# Fitting a minibinder to peptidoglycan-associated lipoprotein

A phenylalanine juts from a helix of our target, offering its aromatic ring beside a stretch of strand and several charged side chains. The target is peptidoglycan-associated lipoprotein from Alphaproteobacteria, and the binder is a 69-residue helical minibinder.

Target sequence: MVSTKSVAKFAVMALVMASMAACTSKPKPVIEPTPAPAPEPAPQPVPQPPVAEAPLPGIVPGSQQDFVVNVGDRVYFDTDSSDIRSDAQGILAAQAAWLVRYPQVNIRIEGNADERGTREYNFALGARRAQAVSDFLAGKGVAASRISTISYGKESPIDNGSGEDAWAKNRNAHTTLTSGAQ

Starting binder: MLEKILKAVKEDDYKKFEEYAEKYIKKYERGRELIEFMLRFVKFNGGKPLPERDREALIMQLEMLLEEQ

This is the structural model for those sequences.
Amino acid sequence: MVSTKSVAKFAVMALVMASMAACTSKPKPVIEPTPAPAPEPAPQPVPQPPVAEAPLPGIVPGSQQDFVVNVGDRVYFDTDSSDIRSDAQGILAAQAAWLVRYPQVNIRIEGNADERGTREYNFALGARRAQAVSDFLAGKGVAASRISTISYGKESPIDNGSGEDAWAKNRNAHTTLTSGAQ
Amino acid sequence: MLEKILKAVKEDDYKKFEEYAEKYIKKYERGRELIEFMLRFVKFNGGKPLPERDREALIMQLEMLLEEQ
């Protein structure tokens, strides 16, 4: 009888997605005053799956895995473009519908570019890609206060190879769930 | 002015970041689009410390802009 399993760690990971760069600089161990006690952990409402006891094989609705598997968390772009492609529009509409269904979830759109061009050009292109996705989701009813954007330029490639197969994967915007998911 | 913005990020002082970035955008064109995007991200975060990955991304962009000066 294994009860207690469970365990989601919701805590605020908060993620300090710390990108500390740094420079040598500041290893302040005091990252503490994080205001990051979690976002109020929304008390989980209770339609818990009643048969969910032993290791269930299903994906929990409203969870991050639900979003990644059932909706899709990345869309891709053509070279030098931040226009939302027609294949991306369907995925983003599904993202928006999911986010409307789970209104407590907040997201960040991370914009990325392939290796060609300068770092500055690619940071700006990534930022424009993230903004385009954010604007699309807001136009579908996701409150802008739930969406942040950031660019990683060409610094976080999915595929470090060269050639169009790698570059096509690296031209993307990634929707990450930052809080509120089950 | 970029050095002050970078120092603010390194010190996790996002109120100074906002102050300096807003002044920069009004006065300088170089890198303005990037500083505007960074400022929007920092304002969205409410002035709280950024996660390390995001802080590193801002520092990298600012250092890049300083190098090309």

All structures here are predicted, and the binding verdicts are computed from them rather than measured.

That phenylalanine is target F123, and the binder faces it with helices 3 and 4. Each mutant is built from and compared with the reference, the best design so far. Mutations are always in the binder.

## 1. R53→I and Q61→V

Would this pair be a gain or a loss for binding?

Result: A large predicted loss.

In the reference, R53 forms a salt bridge with target E110 and lies against Y152, while binder Q61 touches target F123. Both replacements are branched and nonpolar, and isoleucine cannot form that bridge. The mutant has no reliable placement, so its contacts are unknown.

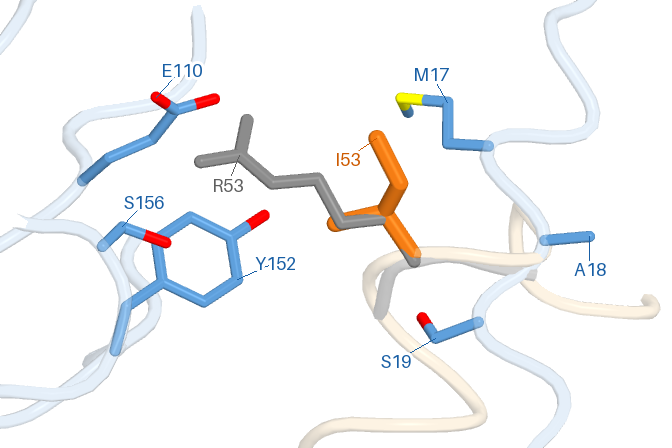
R53→I overlaid on the reference pose near target E110, Y152 and S156, with the old side chain gray, the new one orange and target residues blue. Only one of the repeated predictions is pictured each time, with dashes for its possible hydrogen bonds; only those that persist from model to model count as bonds in the text.

## 2. R53→K and Q61→V

Would these mutations hurt how the binder sticks?

Result: Yes, they are predicted to hurt.

K53 keeps the positive charge and the contact with target Y152, but loses the E110 bridge as the binder shifts. V61 still touches target F123. Arginine's reach may matter, although valine could share the blame.

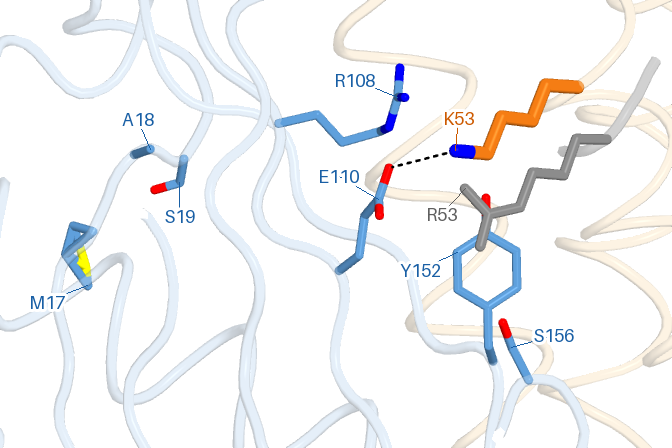
R53→K beside target R108, E110, Y152 and S156.

## 3. P51→S and L58→M

Does this mutant weaken or strengthen the association?

Result: It weakens it in the model.

Neither loop position 51 nor helix 4 position 58 touches the target consistently, before or after. The binder moves, bringing its F37 against target T149 and I150, but the contacts do not explain the loss.

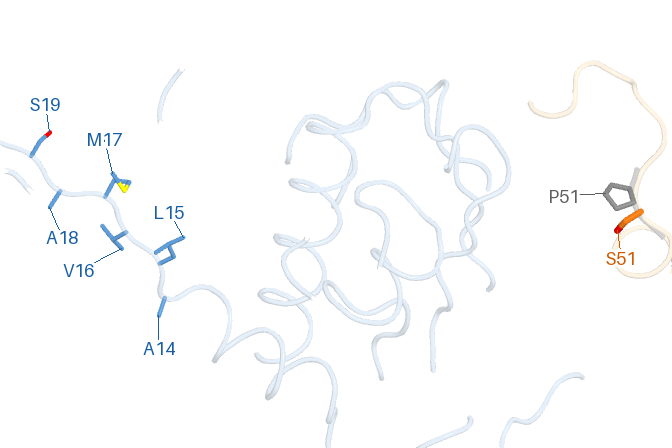
P51→S with target residues A14 through S19.

## 4. P49→V and M64→S

Does this pair cost us anything in binding?

Result: No, predicted binding improves greatly, and this becomes the reference.

Loop position 49 makes no lasting target contact either way. On helix 4, M64 lies against target R119, E120 and F123; the smaller serine keeps R119 and E120. The binder shifts, and its F37 leaves target Q131 for T149, I150 and S151. A small polar residue may fit better beside those charges, though neither mutation is tested alone.

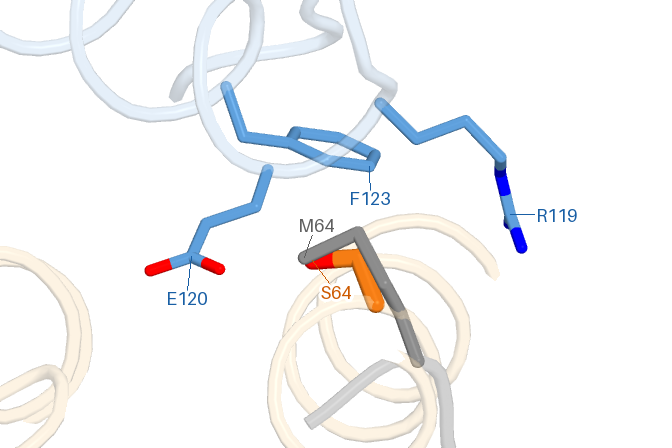
M64→S beside target R119, E120 and F123.

## 5. F37→Y and E68→F

What do you predict for target engagement?

Result: Probably weaker engagement.

On helix 3, Y37 keeps target A127 but trades A130 and the strand for R128 and Q131. Near the binder's end, F68 removes a negative charge beside target E120, yet hardly reaches that residue. Binder L34 also loses target A124, and binder D54 loses I150. Either mutation could be responsible.

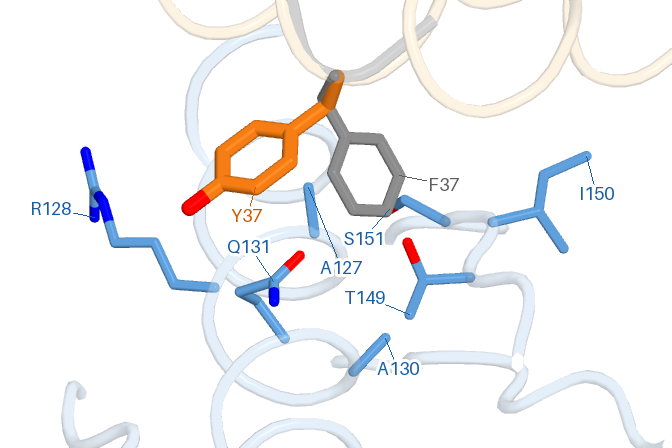
F37→Y among target A127, R128, Q131 and T149 through S151.

## 6. F37→Y and F44→Y

If the binder carried both tyrosines, would binding get stronger?

Result: No, it is expected to weaken sharply.

The reference's F37 spans the target's helix and strand, while F44, also on helix 3, rests along target S145 through S148. An added hydroxyl at 44 may be hard to accommodate, but the mutant cannot be placed well enough to tell.

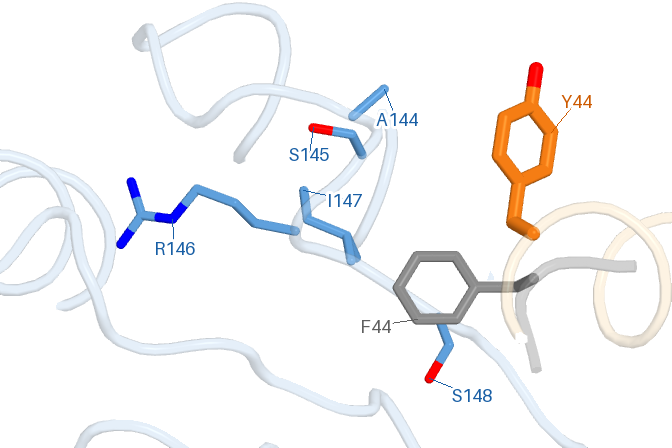
F44→Y overlaid on the reference pose beside target A144 through S148.

## 7. F37→R and Q61→Y

Would these mutations be a gain or a loss?

Result: A heavy loss, by prediction.

No dependable bound arrangement emerges. Arginine would bring charge to the nonpolar contact with target A127 and I150. Tyrosine replaces a glutamine that touches target F123 and now hydrogen-bonds to the S151 backbone. Either could spoil the fit.

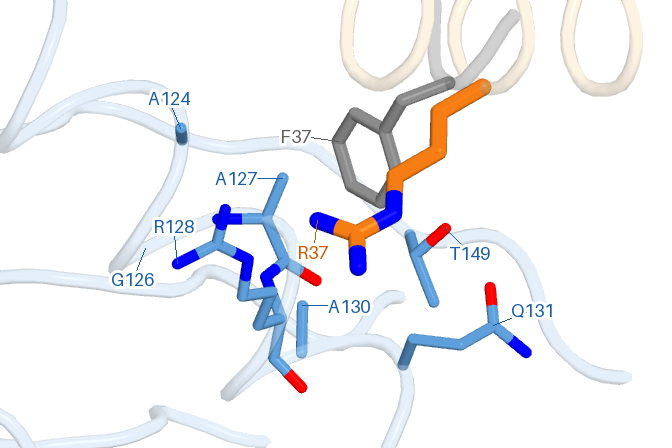
F37→R overlaid on the reference pose near target A127, R128, Q131 and T149.

## 8. F37→Y and V49→P

Would this pair hurt the binder's hold?

Result: No, it should help, actually. This becomes the reference, with S64 retained.

Y37 again leaves the strand to lie against target A127, R128 and Q131, whose polar side chains may suit its hydroxyl. The restored P49, like valine, has no steady contact. Mutant 5 also carries Y37 and loses, so the accompanying mutation matters, and tyrosine cannot take sole credit.

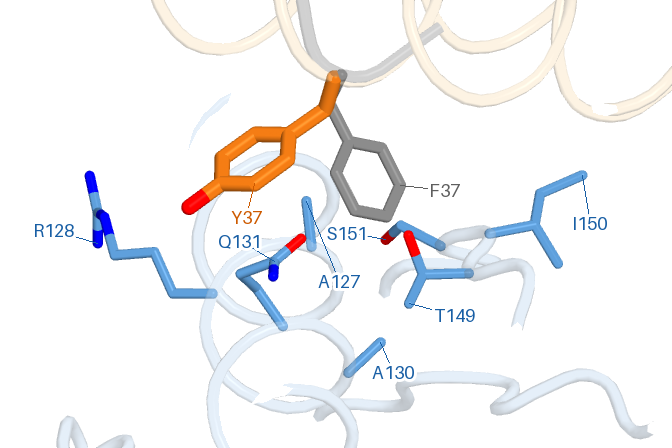
F37→Y with target A127, R128, Q131 and T149 through S151.

## 9. F44→H and R53→M

Does this mutant weaken or strengthen the association?

Result: It greatly weakens the modelled association.

Histidine offers target S145 through S148 a smaller, more polar ring. Methionine can reproduce neither R53's salt bridge to target E110 nor its hydrogen bond to S156. Both are plausible costs, though the new contacts remain uncertain.

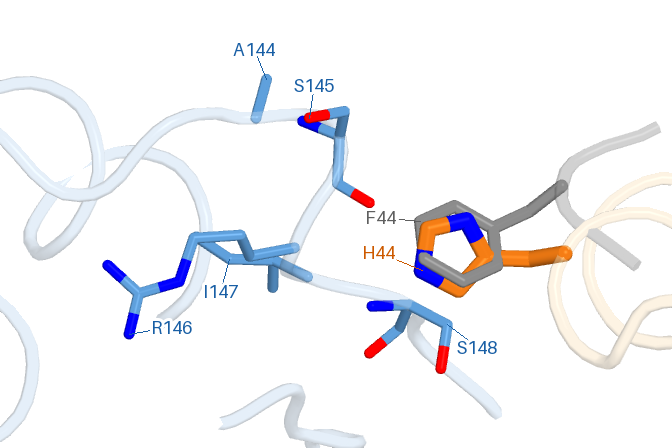
F44→H beside target A144 through S148.

## 10. Y37→V and F41→D

Do these helix 3 mutations cost us any binding?

Result: Yes, much of the predicted binding is lost.

V37 keeps target A127 but no longer reaches R128 or Q131. Where F41 covers target I150, D41 merely grazes it and T149. Binder D54 also loses its hydrogen bond to target Y152. Short side chains probably leave this surface poorly covered.

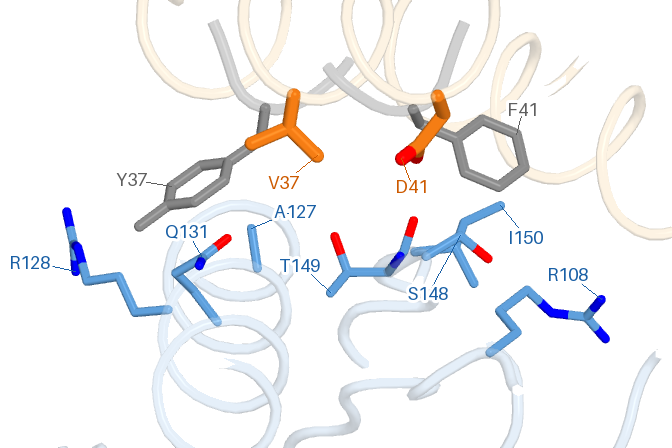
Y37→V and F41→D near target A127, R128, Q131 and I150.

## 11. L34→F and E67→S

What consequence would you expect for target engagement?

Result: Probably far weaker engagement.

L34 on helix 3 meets target F123, and E67 on helix 4 forms a salt bridge with target R119. The larger ring may crowd F123, while serine gives up the charge. No trustworthy pose is available to check either idea.

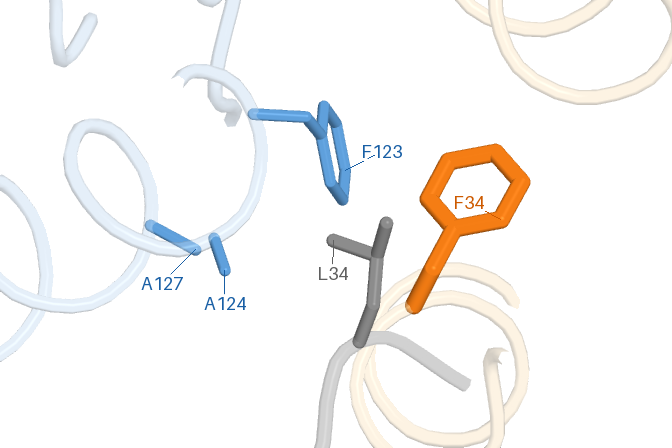
L34→F beside target F123, A124 and A127.

## 12. F41→L and F44→Y

With this pair, would binding get stronger?

Result: No, computed binding falls steeply.

The mutant finds no convincing placement. Leucine remains hydrophobic but lacks the flat face that F41 offers target I150. Y44 also appears in mutant 6, which casts suspicion on its hydroxyl without isolating it.

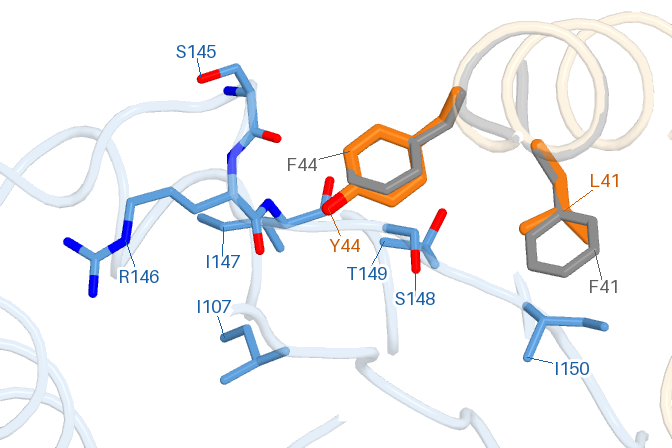
F41→L and F44→Y overlaid on the reference pose along target S145 through I150.

## 13. R30→K and L65→F

Is this pair a gain or a loss for binding?

Result: A large loss in the model.

Both positions meet target E120: R30 from a loop through a salt bridge, and L65 from helix 4 by packing. Lysine's shorter reach or phenylalanine's bulk could disturb this arrangement, but the mutant's position is unresolved.

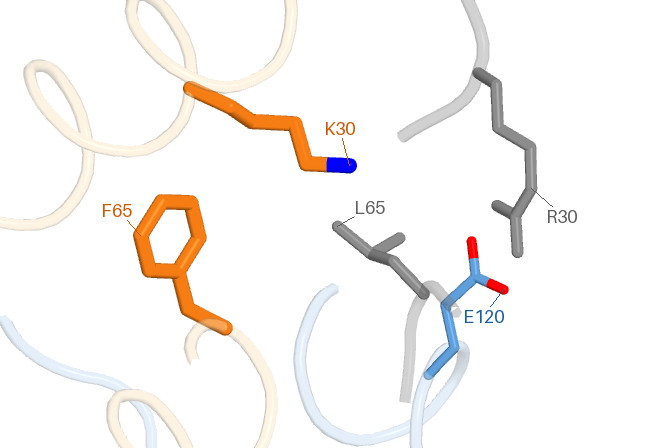
R30→K and L65→F overlaid on the reference pose around target E120.

## 14. E33→H and Y37→M

Would these mutations hurt how the binder sticks?

Result: Yes, they are predicted to hurt badly.

E33 on helix 3 forms a salt bridge with target R128, which H33 only brushes. M37 keeps target A127 but turns from R128 and Q131 toward T149 and I150. The looser hold on R128 may explain the loss.

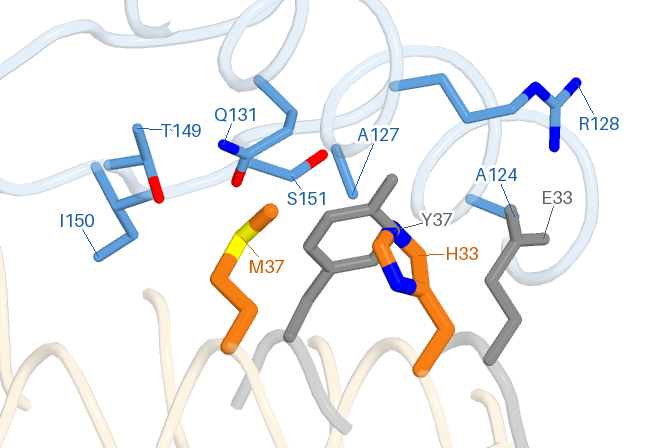
E33→H and Y37→M near target A127, R128, Q131, T149 and I150.

## 15. S64→I and E68→T

Does this mutant weaken or strengthen the association?

Result: It is expected to weaken it greatly.

In this reference, S64 touches target R119, E120 and F123. I64 loses E120, and T68 scarcely reaches it, whereas E68 rests against it despite their like charges. The lost packing may outweigh any relief from repulsion.

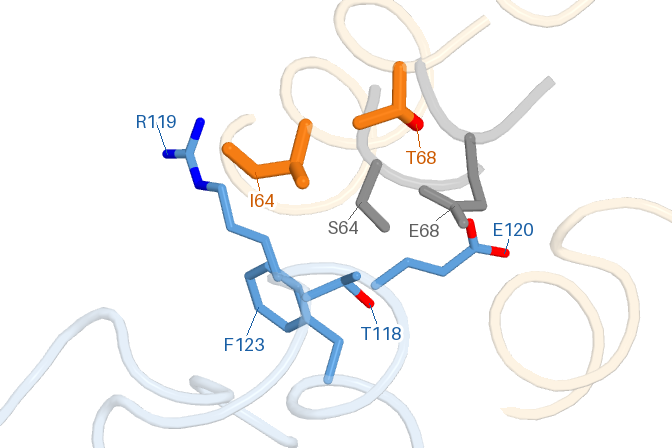
S64→I and E68→T beside target T118, R119, E120 and F123.

## 16. Y37→F and F44→W

Do these aromatic swaps cost us anything?

Result: Yes, predicted binding drops a long way.

F37 returns to the target strand, leaving R128 and Q131. W44 hydrogen-bonds to the backbone of target S145 and I147, but gives up packing against S145 and R146. The new bonds apparently fail to compensate for these rearrangements.

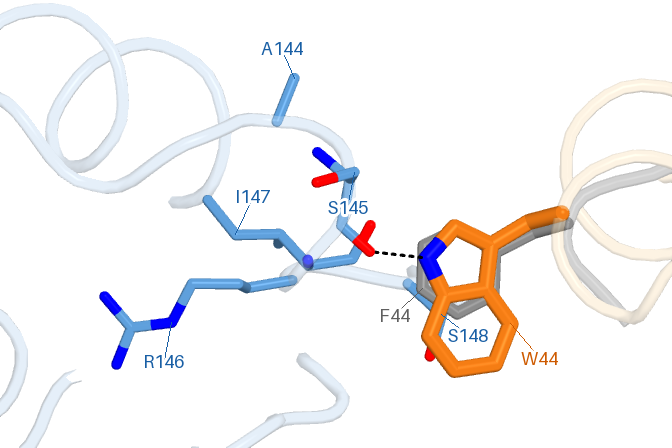
F44→W beside target A144 through S148.

## What does this target want?

The best design is mutant 8, which differs from the start by F37→Y and M64→S and is predicted to bind far better.

Final binder: MLEKILKAVKEDDYKKFEEYAEKYIKKYERGRELIEYMLRFVKFNGGKPLPERDREALIMQLESLLEEQ

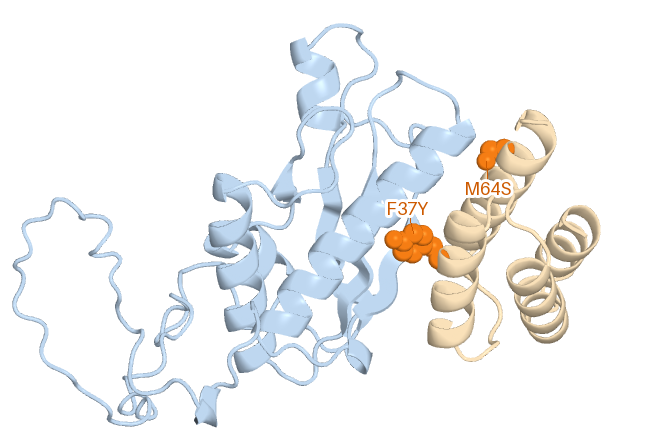
The final complex, with the target pale blue, the binder pale orange and the side chains from F37→Y and M64→S as orange spheres.

Because the mutations come in pairs, preferences at single positions are inferences. On helix 3, the predictions favor L34 against target F123, an aromatic ring at 37 over target A127, and phenylalanines at 41 and 44 against target I150 and S145 through S148. On helix 4, they favor Q61 by the target's S151 backbone and a small polar residue at 64 beside target R119 and E120.

Around that core, they favor complementary charges: binder R30, E33, R53 and E67 pair with target E120, R128, E110 and R119, respectively. Binder D54 pairs with target R108 but is never varied.

The predictions argue against removing the tested salt bridges, placing short or charged side chains at 37 or 41, putting a large hydrophobic residue at 64, or assuming that another ring can stand in for F44.